Q: How can a nanobody grip a site that mixes hydrophobic side chains, charged groups and a strand's exposed backbone? The target is a DUF4276 domain-containing protein: MKGSVILIIVEGISDEETLVPWINRTINKLKKRVTPIVIHGDMLTRYKKYSKEFEITSSNVTKELQKVVNSFLKKPSNVIKWADIIKIYYVTDTDNCFKIEKENLINKRKCLNKLFKLKKIGKSKDSRQQPFEVIFFGNNLEHVLYGIENKLSDKEKTKLSTEFAIDVSNGEKDFKSSFSQSEIKTWNIYEESYKEIQNYKGRATNITALIEEIENGFKFL

The starting nanobody, numbered sequentially along its chain, is: EVQLVESGGGLVQPGGSLRLSCAASGSSSIPKIMAWYRQAPGKGRELVAGILISGSTNYADSVKGRFTISRDNAKNTLYLQMNSLRPEDTAVYYCAFGFGVIISSGEFDYWGQGTLVTVSS

A: It needs to cover nonpolar surface while giving buried polar groups partners. All structures and outcomes here are computed, not measured. Residues belong to the binder unless marked as the target's.

Q: What about L52F with N58E in CDR2? L52 rests against target I80 and D84, while N58 touches target K81 and hydrogen-bonds to target V79's backbone.

A: Computed binding goes down sharply, and no reliable pose emerges. Extra bulk or negative charge near target D84 could be responsible.

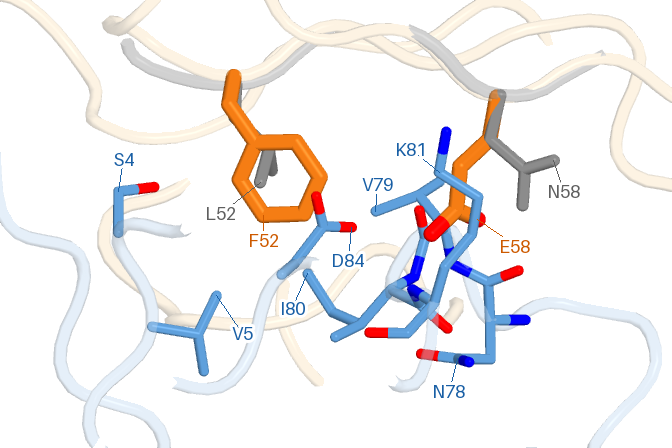
L52F and N58E laid onto the earlier pose near target V79, I80, K81 and D84, with old side chains gray, new ones orange and target residues blue. In every panel, a dashed line is a polar contact in that particular model; the text goes by what most predictions agree on, which may be fewer bonds.

Q: And I102L in CDR3? I102 pairs its backbone with target P36 and V38 and touches target I37.

A: It is predicted to be neutral, so the start remains the current lead. The target I37 contact goes, but the backbone pairing survives, probably because either isomer can support it.

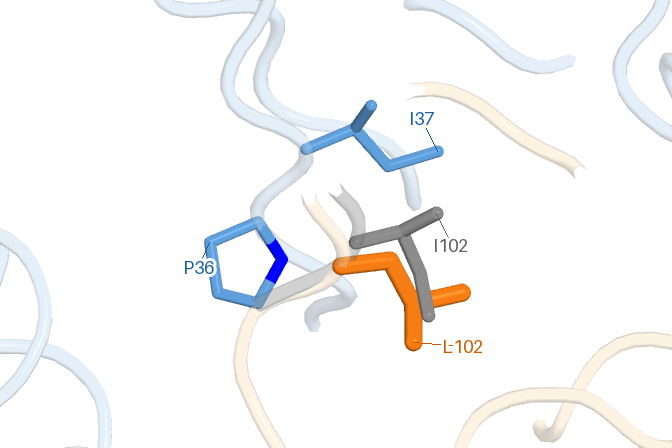
I102L beside target P36 and I37.

Q: What of I33N with I53L? In CDR1, I33 lies against target T35 and V79; in CDR2, I53 touches target R33 and bonds to it through its own backbone.

A: This variant is far inferior by the score, and its placement is uncertain. Burying a polar amide may be costly, though the substitutions cannot be separated.

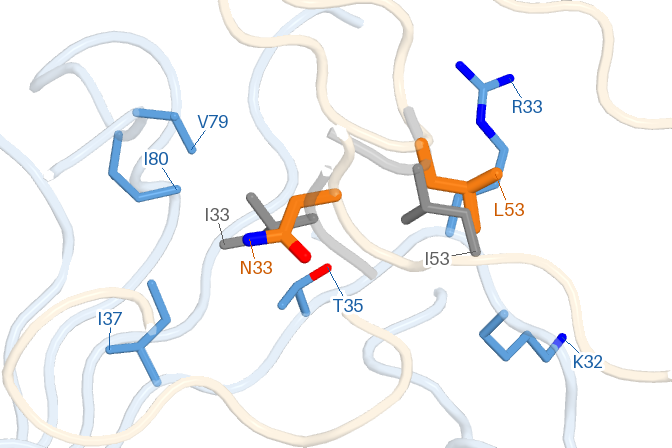
I33N and I53L near target R33, T35 and V79.

Q: In CDR3, I103 touches target E16. What does I103R do?

A: The modelled interface improves, making this the current lead. Arginine forms a salt bridge with target E16 and reaches target V20, while new backbone hydrogen bonds link K32 to target T35 and F99 to target N28. A positive charge plausibly suits the carboxylate better than a hydrocarbon does.

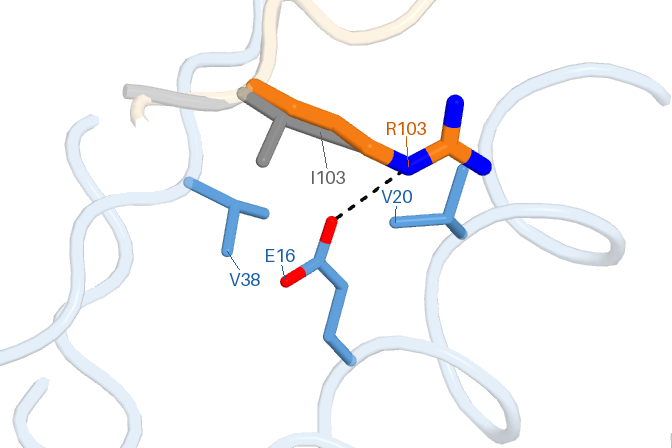
I103R with target E16 and V20.

Q: How about I53N with S56Q? I53 contacts target R33 and V34, and S56 hydrogen-bonds to target D84.

A: The variant is expected to be a much weaker binder. N53 bonds to target T35 but leaves target V34, and Q56 trades target D84 for target M1, K2 and S4. The new contacts apparently cannot replace the old.

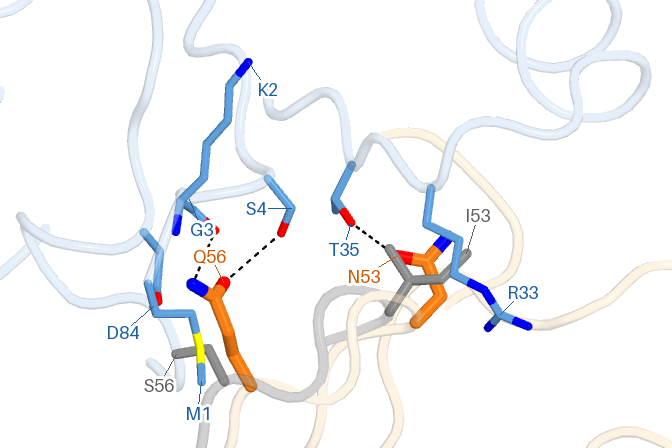
I53N and S56Q near target M1, K2, S4, T35 and D84.

Q: And R103S with S104L? R103 holds the salt bridge; S104 pairs with target V38's backbone and touches target I39.

A: Together they are predicted to be deleterious. Leucine reaches target F72, but serine offers target E16 only a hydrogen bond, and the backbone bond from I102 to target P36 disappears. Lost charge or crowding could explain it.

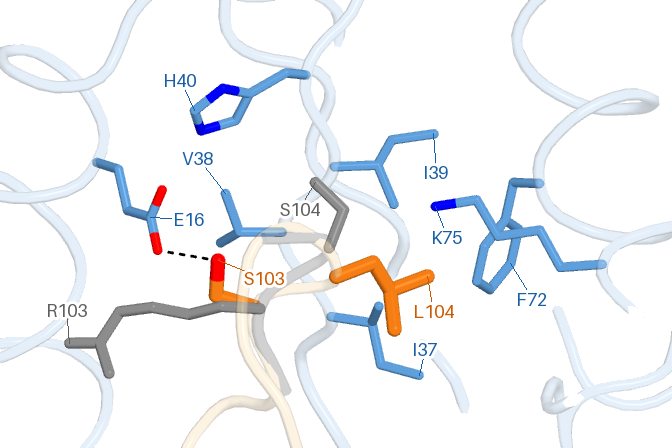
R103S and S104L near target E16, I39 and F72.

Q: What about S29L with S104G? S29 in CDR1 only grazes target N28, and S104 sits against target V38 and I39.

A: Computed binding goes up, and both enter the current lead. Leucine settles against target N28; glycine loses target I39 but keeps the backbone pairing. Added packing or a more flexible loop might account for the gain.

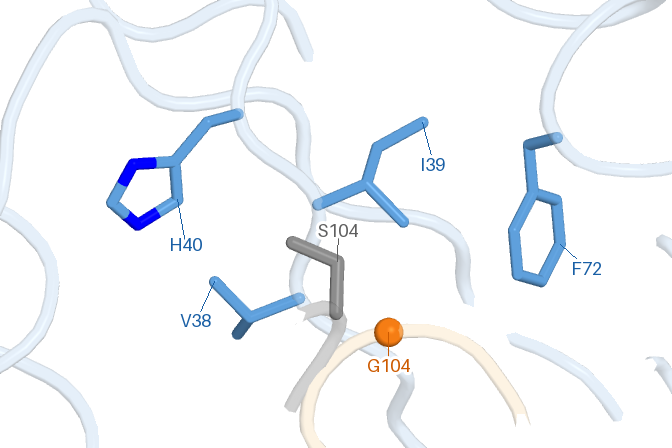
S104G beside target V38 and I39.

Q: L29 touches target N28, and the backbone of CDR3's F99 bonds to it. What follows from L29F with F99Y?

A: The modelled interface deteriorates. F29 keeps its contact, but Y99 loses the bond, as does K32's backbone with target T35. The larger side chains may displace the loops.

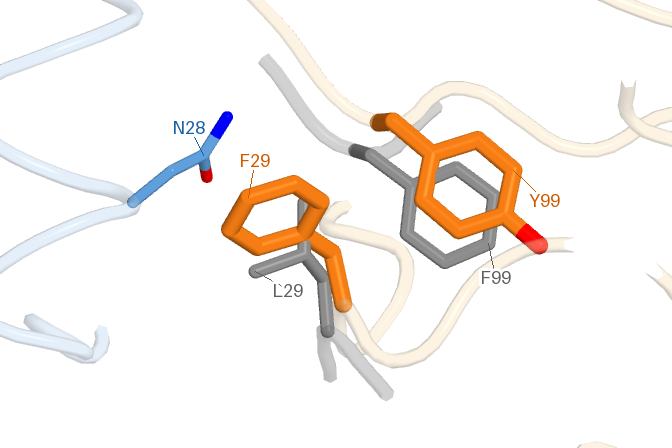
L29F and F99Y around target N28.

Q: And K32L? This CDR1 lysine lies against target I27 and T35, hydrogen-bonding to target T35 and the backbone of the target's own K32.

A: It is inferior by the score. Leucine touches target I27 and P36, but those bonds vanish and the nanobody shifts. Lysine's long chain and polar tip probably help fix the pose.

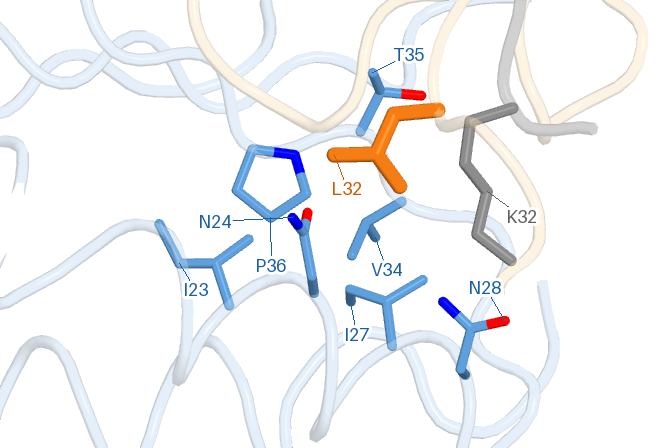
K32L near target I27, T35 and P36.

Q: What does R103K do to the salt bridge with target E16?

A: Computed binding is essentially unchanged, and arginine stays. Lysine makes the same bridge, suggesting that charge matters more than the group carrying it.

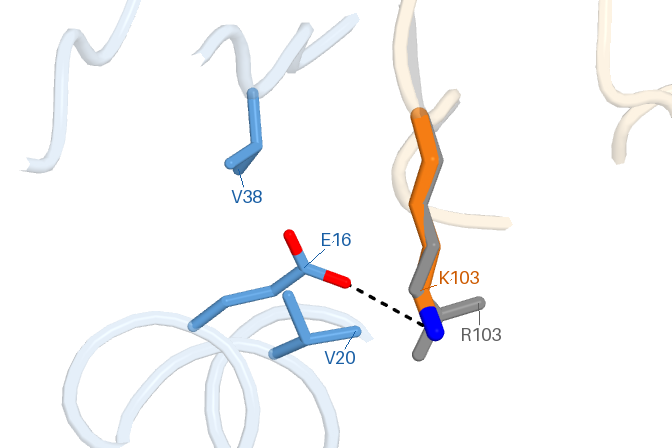
R103K beside target E16.

Q: What about K32I with I102F? K32 contacts target I27, K32 and T35, while I102 pairs with target P36 and V38.

A: The pair is predicted to be strongly deleterious. I32 touches only target T35, and F102 meets target I37 without the backbone pairing. The pose moves, pulling L52 off target I80 and D84. Either substitution could upset the alignment.

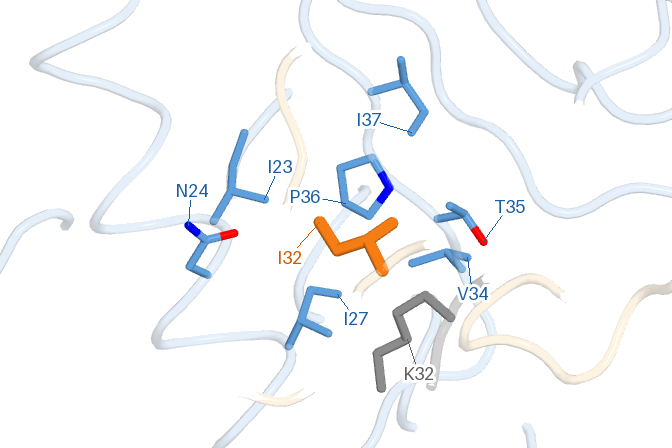
K32I near target I27 and T35.

Q: And G98N with I102L in CDR3? G98 has no lasting target contact, and I102 has its backbone pairing.

A: This variant is superior by the score and becomes the current lead. L102 keeps the pairing and, along with V101, touches target I37. N98 remains off the target. Since I102L was neutral earlier, asparagine may shape the loop, but it is never tested alone.

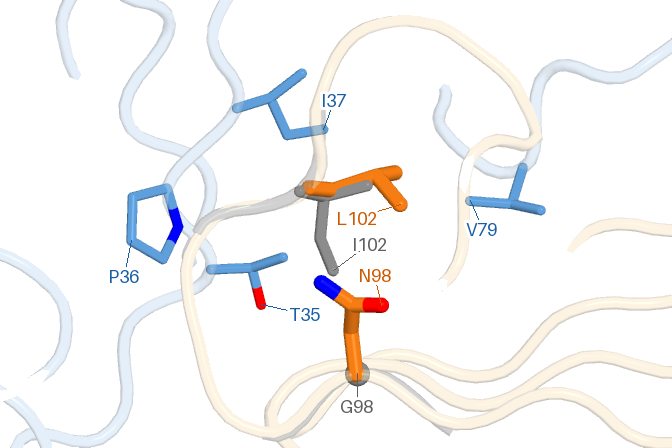
G98N and I102L near target P36 and I37.

Q: G104 meets the target only through backbone pairing with target V38. What about G104A?

A: The effect is predicted to be neutral, so glycine stays. Alanine adds contacts with target E16, I39 and H40, perhaps offset by losses elsewhere, including V101's with target I37.

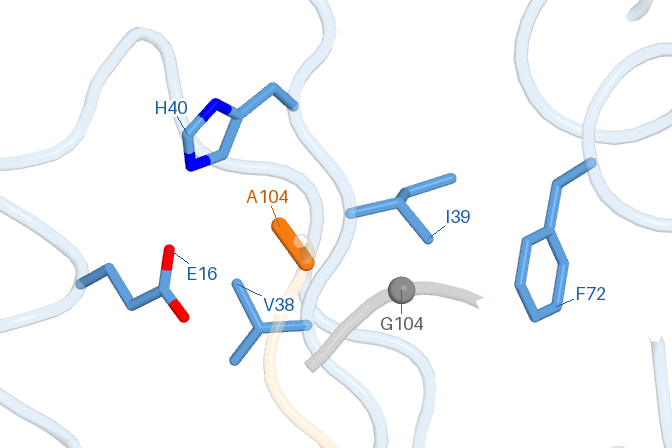
G104A among target E16, V38, I39 and H40.

Q: And F99L, where the backbone bonds to target N28?

A: Computed binding goes down. That bond is lost, as is S105's side-chain bond to target S77. Phenylalanine may support the loop's shape, which would also fit the tyrosine variant.

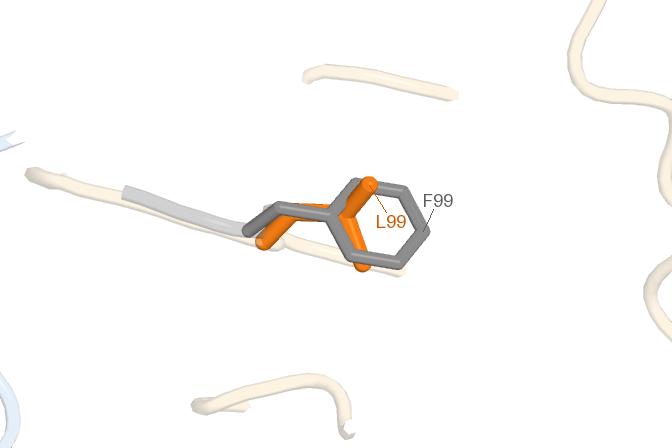
F99L, with no target residue close enough to draw.

Q: What of N58T with S105T? N58 touches target V79; S105 in CDR3 nestles among target F72, K75 and N78 and hydrogen-bonds to target S77.

A: A weaker binder is expected. T58 gains a bond to target V79's backbone, but T105 largely loses contact. Its extra methyl may not fit, though neither substitution is isolated.

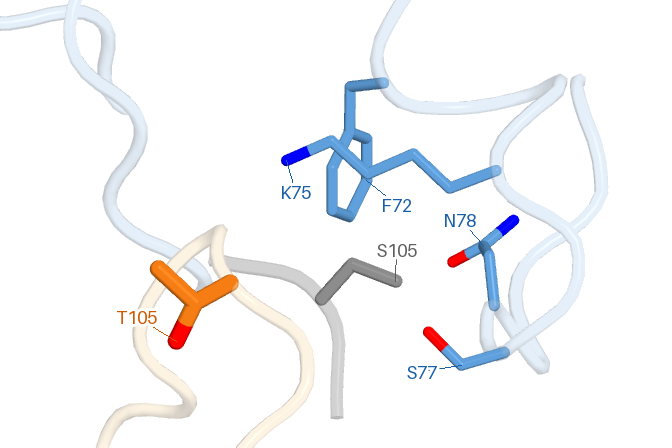
S105T near target F72, K75, S77 and N78.

Q: Which design comes out best?

A: The one carrying S29L, G98N, I102L, I103R and S104G, with a confidently modelled interface and computed binding far above the start's: EVQLVESGGGLVQPGGSLRLSCAASGSSLIPKIMAWYRQAPGKGRELVAGILISGSTNYADSVKGRFTISRDNAKNTLYLQMNSLRPEDTAVYYCAFNFGVLRGSGEFDYWGQGTLVTVSS

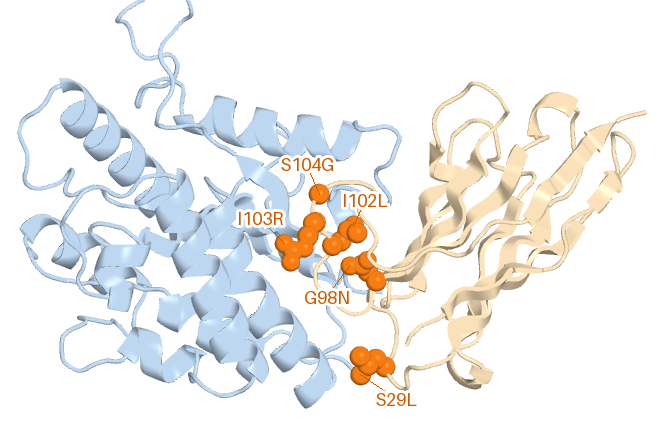
The final complex, with the target pale blue, the binder pale orange and the changed side chains as orange spheres.

Q: What does this target want from a binder?

A: The predictions favor a CDR3 whose backbone pairs with target P36 and V38, with leucine or isoleucine at 102, a positive charge at 103 facing target E16, and glycine or alanine at 104. V101 covers target V20 and I23, while F99 and K32 are worth keeping, as each suffers from a lone change to leucine.

Less certainly, they favor leucine at 29, asparagine at 98, small hydroxyl residues at 56 and 105, and aliphatic I33, L52 and I53, which span target V34, V79 and I80. Framework Y37 and L47 add contacts around target S77 and V79. The modelled results warn against polar replacements at 33 and 53, aromatic bulk at 29, 52 and 102, and changes that break the backbone pairing, although these warnings come from paired substitutions.